Side-chain substitutions in a minibinder against an Aliamphritea methyltransferase

The site on this class I SAM-dependent methyltransferase from Aliamphritea mixes aromatic rings, charged side chains and exposed loop backbone. A binder must cover the nonpolar surface without stripping water from polar groups that it cannot pair. All structures and binding outcomes here are computed predictions, and none comes from an assay.

Target sequence: MQQDRIKWDQRYAGKPSVRPGTPKILLQEWRHLKPGSVLDIASGDGAASLFLAGQGFNVTAADISAAGLERLAGFAAADGVTVSTCCLDLDDYSELQRLGNFDNIVMSYFKPAPELLAVLSGLLLPGGRIWLATFNQRQHQLQGFSARFCLSEAELSGFAGQDATGLKLLQYNCHDDDDGGIDSYLFERSIA

The starting binder has 81 residues and meets the target through helix 2, helix 3 and the loop between them: SALSERAQYLLELLFKAQRDADRSGDEEIAREAKRLIDVVEAALRRNARGGPPPPPDPDGISQYDWFWMMEDSVDELLARQ

Predicted starting complex, target first:
Amino acid sequence: MQQDRIKWDQRYAGKPSVRPGTPKILLQEWRHLKPGSVLDIASGDGAASLFLAGQGFNVTAADISAAGLERLAGFAAADGVTVSTCCLDLDDYSELQRLGNFDNIVMSYFKPAPELLAVLSGLLLPGGRIWLATFNQRQHQLQGFSARFCLSEAELSGFAGQDATGLKLLQYNCHDDDDGGIDSYLFERSIA
Amino acid sequence: SALSERAQYLLELLFKAQRDADRSGDEEIAREAKRLIDVVEAALRRNARGGPPPPPDPDGISQYDWFWMMEDSVDELLARQ
Repeated sequence: MQQDRIKWDQRYAGKPSVRPGTPKILLQEWRHLKPGSVLDIASGDGAASLFLAGQGFNVTAADISAAGLERLAGFAAADGVTVSTCCLDLDDYSELQRLGNFDNIVMSYFKPAPELLAVLSGLLLPGGRIWLATFNQRQHQLQGFSARFCLSEAELSGFAGQDATGLKLLQYNCHDDDDGGIDSYLFERSIA
Repeated sequence: SALSERAQYLLELLFKAQRDADRSGDEEIAREAKRLIDVVEAALRRNARGGPPPPPDPDGISQYDWFWMMEDSVDELLARQ
């Protein structure tokens, strides 16, 4: 939405010029990704993208905020890595479908609607994978993060096996601690 | 600090939301406002005692990201009224 673009542009404009840290769960689980290309959805200023580019993936970062992507590009240059950036609205599926096909799709700190997840499954190459990780209900309960952004227990487990997706669920993990929690999912598109 | 001013602003919005929900009898919104007030106040008390800024989340996002998530929660609550 246009209001989301304005909000996030303002947030990044006020953020210090400090490189984002790598998501902890991605550090633990990134080796489940297939070699090759990665589409980073809702990349922000590059927490996942910068790490994955540093590991040798061909990364494309998609985000609604031009300001966030400009920050990402600056950090990538400082790291000596390349990340392709695309400023687009994730509610505009035609823009997503023009991005091409990928070995992997990654979502950190972003809860996709079922419709978006179905669209993204269509952007995977055969045998390609979707990895996502974001806050769960424990994070909502303990830190007050909006319930709309937090996954319920096994919320996305039923997505696999639907005819439109061709995905199977390889892994679902709950990463809870004293302060909250993050759930992660790994899906794979069938080779056929 | 700038972070303390942001948190204080969120508290002002939350106190207003709580009063409005009490006036209209919306117990769920009033309860949620109080929960968010408690979270933000606890973070401010810890910081005022010389402790670290608002508690880290399990994935180590910045304090700015934490406050943005709280801001989104407050905006969502206000939109329900």

The first mutant combines R6Q in helix 1, D59E in the loop and D72I in helix 3. Predicted affinity is far lower than for the start, and no reliable complex emerges. Binder Asp59 had hydrogen-bonded to target Tyr109 and the backbone of Lys24 and Ile25, while binder Asp72 formed salt bridges with target Lys7 and Arg11. Glutamate may overreach, and isoleucine cannot pair with a charge. Binder Arg6 had no steady contact.

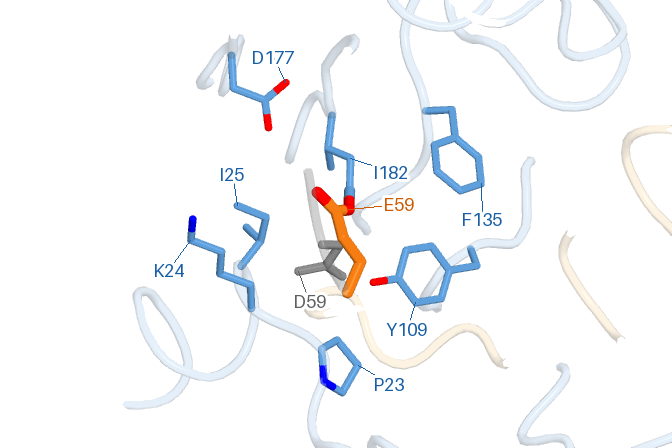
D59E near target Lys24, Ile25 and Tyr109, with the old side chain gray, the new one orange and target residues blue. Dashes in these pictures mark polar contacts in a single prediction; the text goes by what most predictions agree on, which may be fewer bonds.

I61L in the loop and M69F in helix 3 raise predicted affinity, and this mutant becomes the best design so far. Binder Phe69 keeps methionine's contacts with target Phe135, Phe145 and Phe149 and also reaches Tyr109, while binder Leu61 gives up target Phe145. A ring plausibly suits this aromatic patch, although the substitutions are not tested separately.

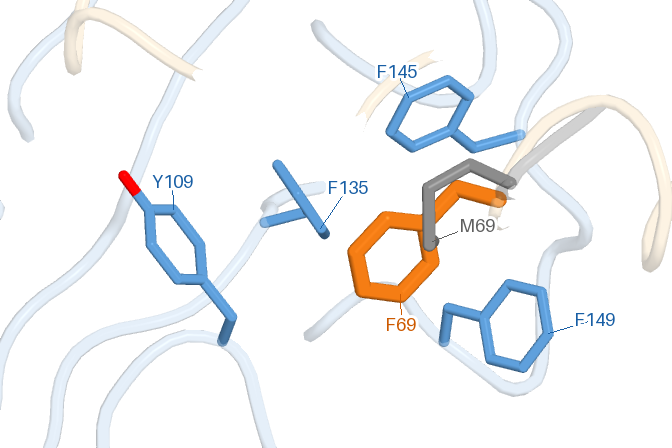
M69F among target Tyr109, Phe135, Phe145 and Phe149.

With L61H, F69M and D72E, predicted affinity is lower and the binder shifts position. The more polar His61 loses leucine's packing against target Tyr109 and Phe135, and binder Met69 also loses Tyr109. Binder Glu72 preserves the salt bridges, so reduced cover of the aromatic patch is the likelier cause.

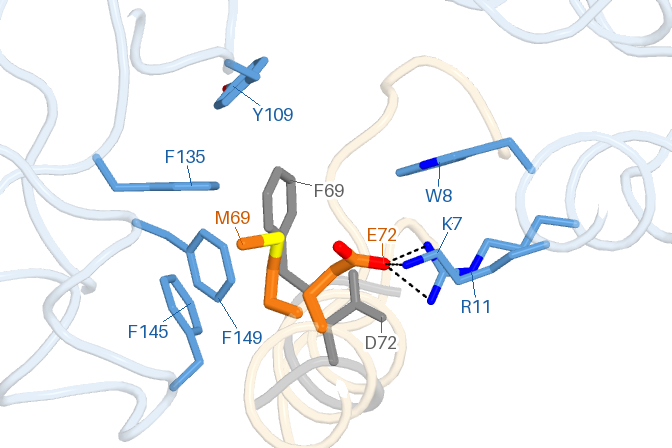
F69M and D72E with target Lys7, Arg11, Tyr109 and Phe149.

Pairing L36I in helix 2 with S73R in helix 3 lowers predicted affinity. Binder Ile36 loses leucine's contact with target Gly144. Binder Arg73 still touches target Ser146 but lacks serine's hydrogen bond to its backbone and packing on Phe145. A small hydroxyl may fit better this close to the target loop.

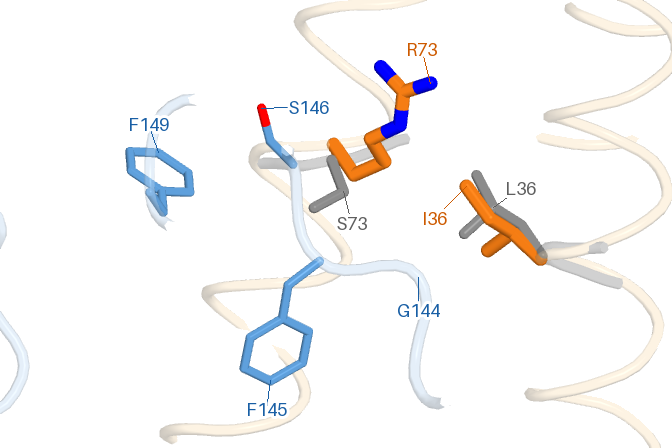
S73R and L36I beside target Gly144, Phe145 and Ser146.

F69S with S73I gives a far lower predicted affinity and no dependable binding mode. The binder loses the ring that lay in the aromatic patch and the hydroxyl that bonded to target Ser146. Either loss could be responsible.

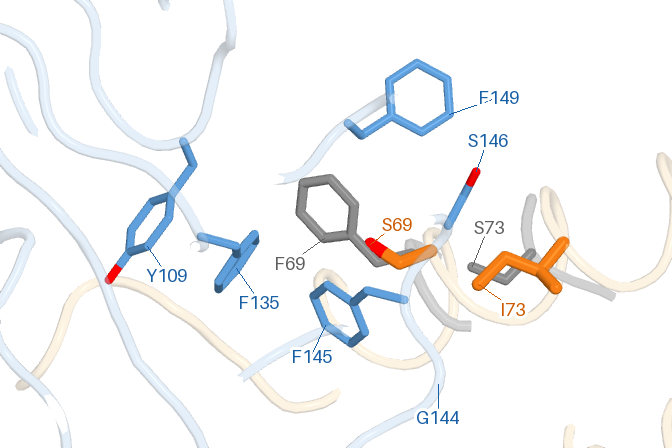
S73I and F69S near target Phe135, Phe145 and Ser146.

L36Y and L61F leave predicted affinity about the same, and neither is kept. Binder Tyr36 rests on target Gly144 as leucine did. Binder Phe61 adds target Phe145 to its contacts, but binder Phe69 loses target Tyr109, suggesting that the extra bulk only redistributes packing.

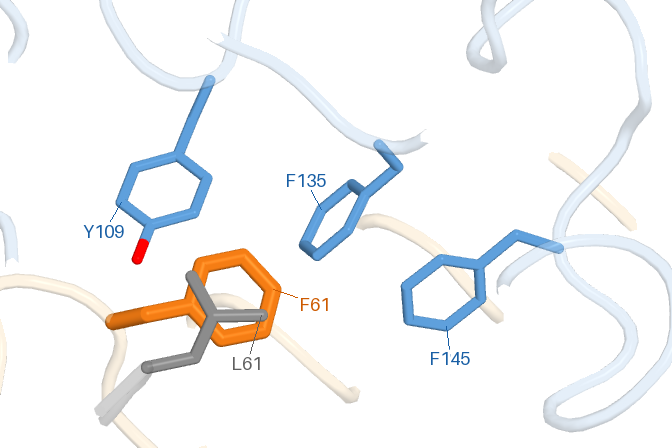
L61F against target Tyr109, Phe135 and Phe145.

For W68E with M70V, both in helix 3, predicted affinity is far lower, and the complex cannot be modelled with confidence. Binder Trp68 had lain against target Trp8, Arg11, Tyr12 and Lys15, a broad surface that glutamate is unlikely to cover despite the nearby positive charges. The shorter valine may also miss target Phe145, which binder Met70 touched.

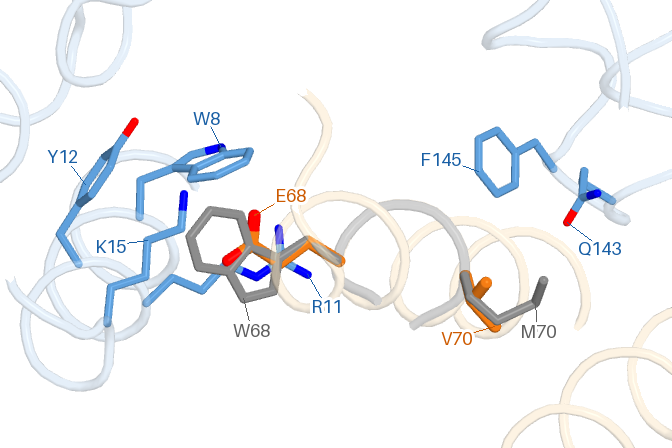
W68E and M70V with target Trp8, Arg11, Tyr12, Lys15 and Phe145.

Combining R35S in helix 2 with F69W and M70L makes little difference to predicted affinity, and the mutant is set aside. Binder Ser35 loses arginine's hydrogen bond to the backbone of target His140. Binder Trp69 and Leu70 retain their predecessors' contacts, so the aromatic patch appears to tolerate other large nonpolar groups.

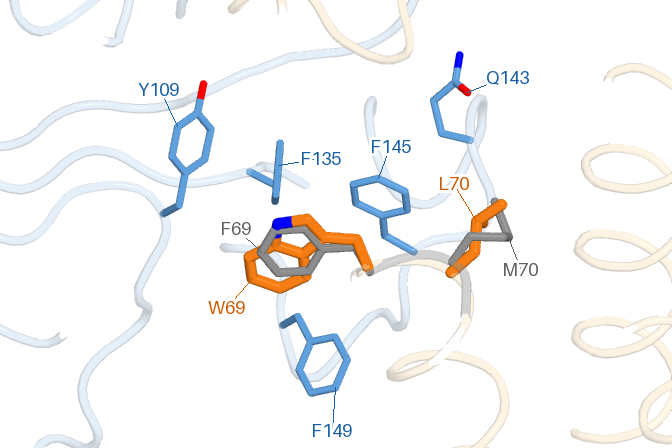
F69W and M70L beside target Tyr109, Phe135, Phe145 and Phe149.

Predicted affinity is higher with F69I and E76D, which are carried forward. Binder Ile69 loses target Tyr109 but holds Phe135, Phe145 and Phe149, so a ring is evidently not required. Binder Asp76, in helix 3, keeps the hydrogen bond to target Ser146 and the salt bridge with Arg148 and now packs against both. The shorter acid may fit more snugly, but its share of the gain is unresolved.

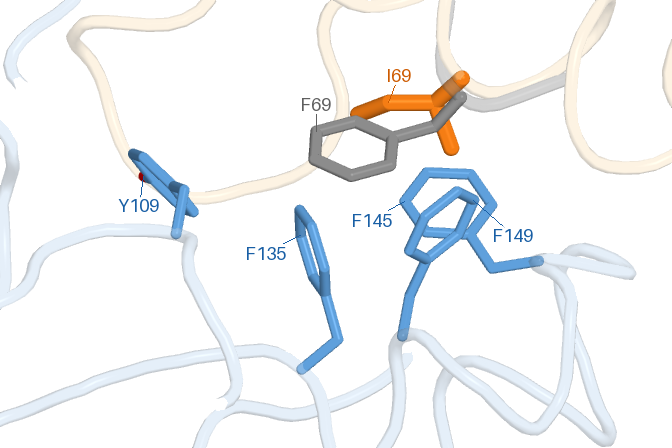
F69I among target Tyr109, Phe135, Phe145 and Phe149.

V39L in helix 2 and D65N in helix 3 make predicted affinity far lower. Binder Leu39 packs on target Gln143 as valine did, whereas neutral Asn65 loses the salt bridge with target Lys15. Binder Arg6 also comes near the like charge of target Arg11. The contacts point to poorer electrostatics, without excluding a cost from leucine.

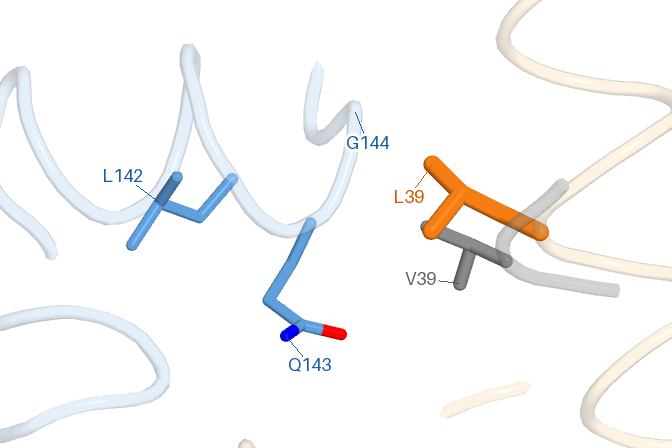
V39L beside target Leu142, Gln143 and Gly144.

R35T with I69M yields essentially unchanged predicted affinity and is not adopted. Binder Thr35 only grazes the target, losing arginine's hydrogen bonds to the backbone of His140 and Gln141. Binder Met69 keeps target Phe135 and Phe145 but not Phe149. As with R35S, the arginine's bonds seem dispensable.

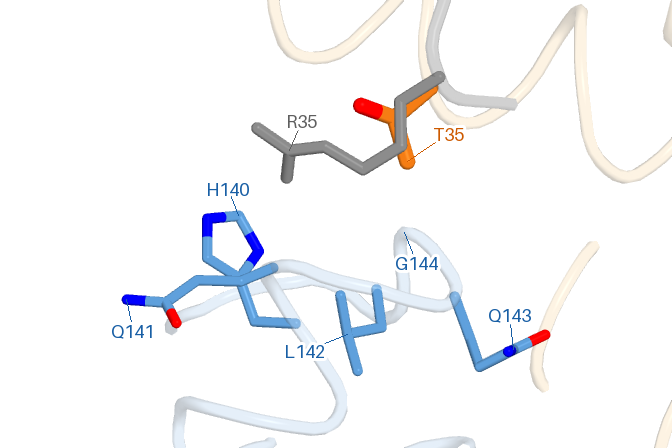
R35T along target His140 to Gly144.

R35I and the loop substitution P58K give higher predicted affinity and a new best design so far. Binder Ile35 exchanges those hydrogen bonds for packing on target Gln143. Binder Lys58 loses proline's contact with target Ile182 and only brushes Asp177. Nonpolar packing or long-range charge attraction may help, but the contacts do not clearly explain the gain.

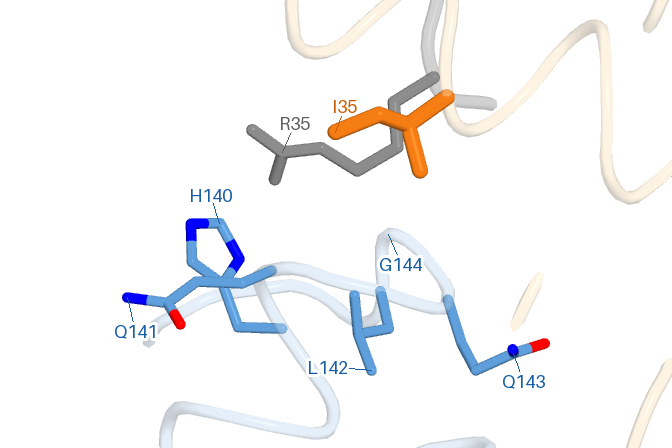
R35I along target His140 to Gly144.

When L36W accompanies D76I, predicted affinity is far lower. Binder Ile76 touches target Arg148 and Phe149 but cannot form the aspartate's salt bridge or its hydrogen bond to Ser146. Binder Trp36 stays on target Gly144, while binder Ile35 and Val39 lose target Gln143. Both lost polar pairing and displacement by the bulky indole are plausible causes.

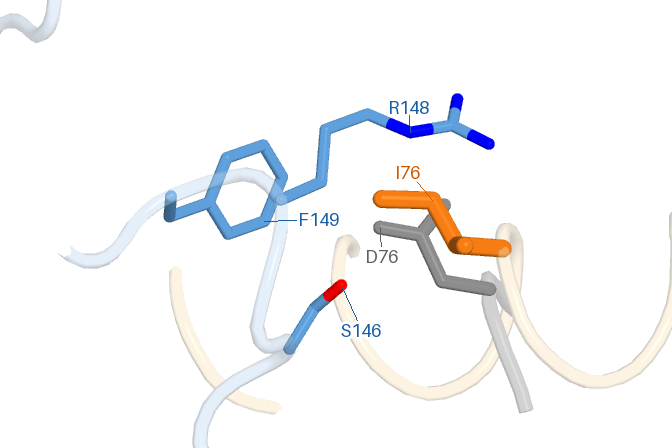
D76I near target Ser146, Arg148 and Phe149.

The mutant with E41Q in helix 2, D59N and L61I has higher predicted affinity and becomes the best design so far. Binder Asn59 keeps a backbone hydrogen bond to target Tyr109, loses Ile182 and gains a backbone-to-backbone bond with Lys24. Binder Ile61 packs as leucine did, and position 41 makes no steady contact either way. Binder Lys58 now forms a salt bridge with target Asp179, perhaps helped by removal of the neighboring negative charge.

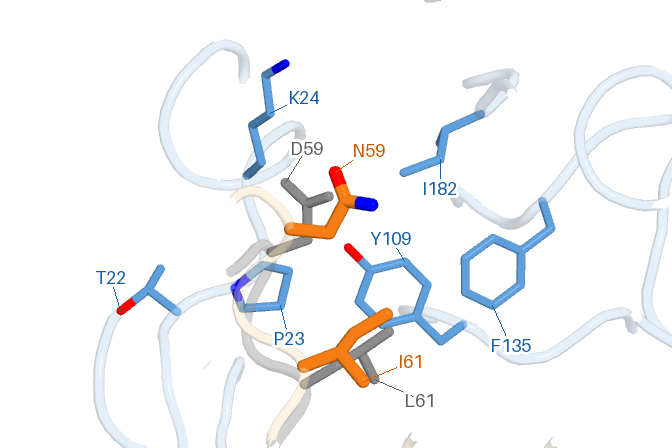
D59N and L61I with target Lys24, Tyr109, Phe135 and Ile182.

D20I in helix 1, together with Y64M and W68F in helix 3, results in lower predicted affinity. Binder Phe68 keeps target Trp8 and Arg11 but loses Tyr12, Lys15 and the backbone hydrogen bond to Arg11. Binder Met64 packs on target Lys15 and Pro16 as tyrosine did, and position 20 has no steady contact before or after.

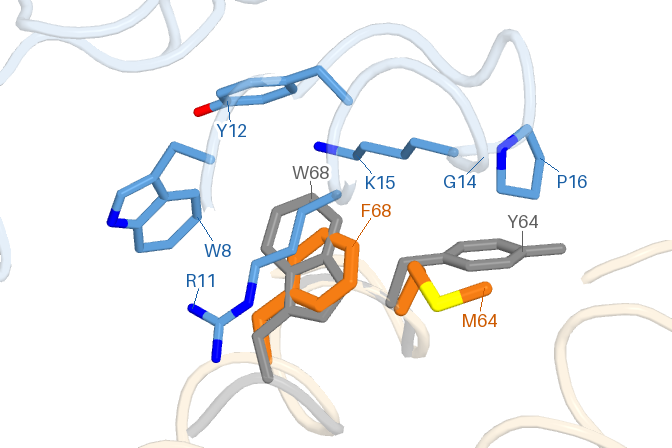
W68F and Y64M with target Trp8, Arg11, Tyr12, Lys15 and Pro16.

Pairing W68F with K16E in helix 1 leaves predicted affinity about level, and the pair is not retained. Binder Phe68 again loses target Tyr12 and Lys15 but keeps the backbone bond to Arg11. Neither residue at binder position 16 steadily touches the target. The smaller ring thus seems tolerable, and the previous decline may owe more to Y64M or D20I.

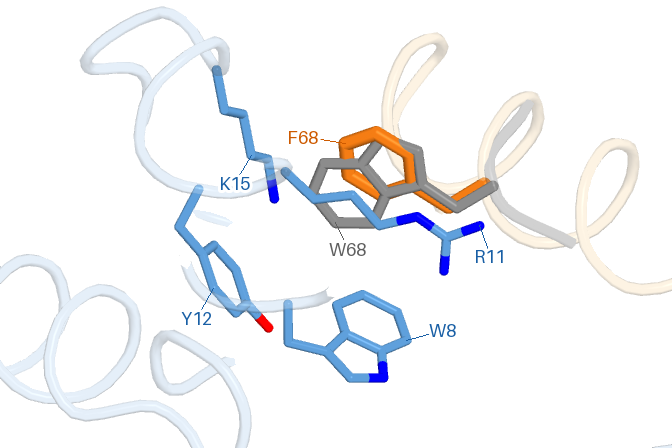
W68F against target Trp8, Arg11, Tyr12 and Lys15.

Predicted affinity is far lower for L36F with I69Q. Binder Phe36 keeps contact with target Gly144, while binder Gln69 holds Phe145 but loses Phe149. Because the similar Tyr36 was tolerated earlier, placing a polar amide in the aromatic patch is the more probable cause.

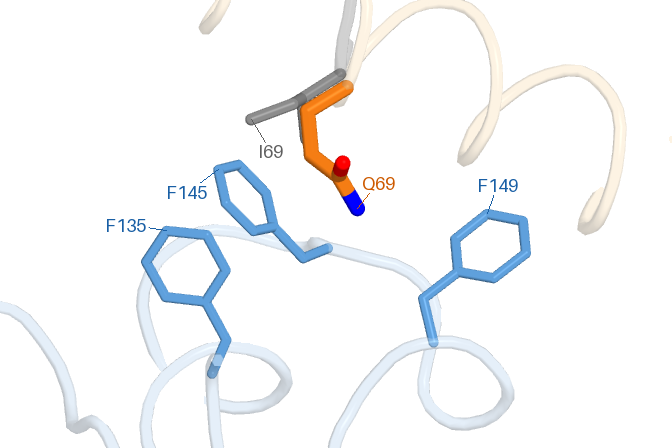
I69Q near target Phe135, Phe145 and Phe149.

I35L and the loop substitution G60Q lower predicted affinity. Binder Leu35 moves from target Gln143 to Leu142 and Gly144. Binder Gln60 packs on target Lys24, where glycine made little contact at all, but the Lys58 salt bridge to target Asp179 and the Asn59 bond to target Lys24 disappear. Glycine may permit a loop shape that supports both.

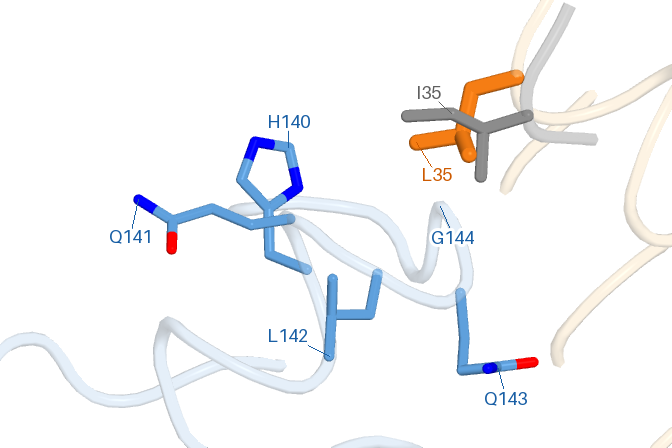
I35L along target His140 to Gly144.

The best design overall is the mutant that introduced E41Q, D59N and L61I. It differs from the start by R35I, E41Q, P58K, D59N, M69I and E76D, with position 61 back at isoleucine. Its predicted affinity is far higher than the start's, and its interface is modelled with confidence.

Final sequence: SALSERAQYLLELLFKAQRDADRSGDEEIAREAKILIDVVQAALRRNARGGPPPPPDKNGISQYDWFWIMEDSVDDLLARQ

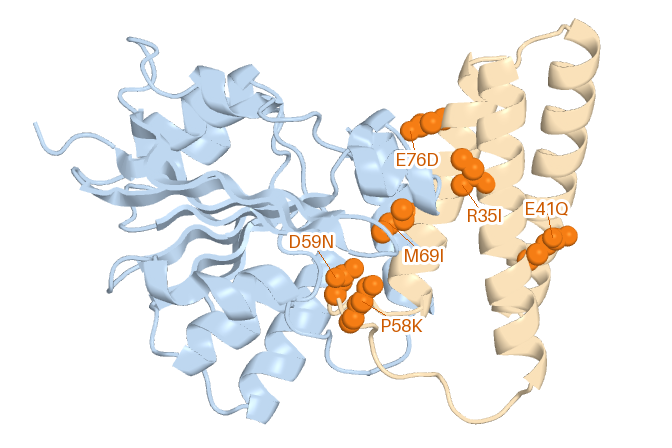
The final complex, with the target pale blue, the binder pale orange and side chains that differ from the start as orange spheres.

The predictions favor a nonpolar center bordered by matched charges, although combined substitutions leave individual contributions uncertain. Binder positions 61, 66, 69 and 70 should cover target Tyr109, Phe135, Phe145 and Phe149 with hydrophobic side chains. At 69, aliphatic and aromatic residues both serve. Position 68 suits an aromatic ring against target Trp8 and Arg11, with Tyr64 nearby on target Lys15 and Pro16.

At the border, the predictions favor acids at binder positions 65, 71, 72 and 76, facing target Lys7, Arg11, Lys15 and Arg148, and a small serine at 73 for the backbone of target Ser146. The preferred binder loop has Lys58 near target Asp177 and Asp179, followed by Asn59 and Gly60. Binder Ile35, Leu36 and Val39 supply modest packing on target Gln143 and Gly144. The changes to avoid are those that accompany lower predicted affinity: polar residues at 61 or 69, an acid at 68, bulk at 60 or 73, and loss of the negative charge at 65, 72 or 76.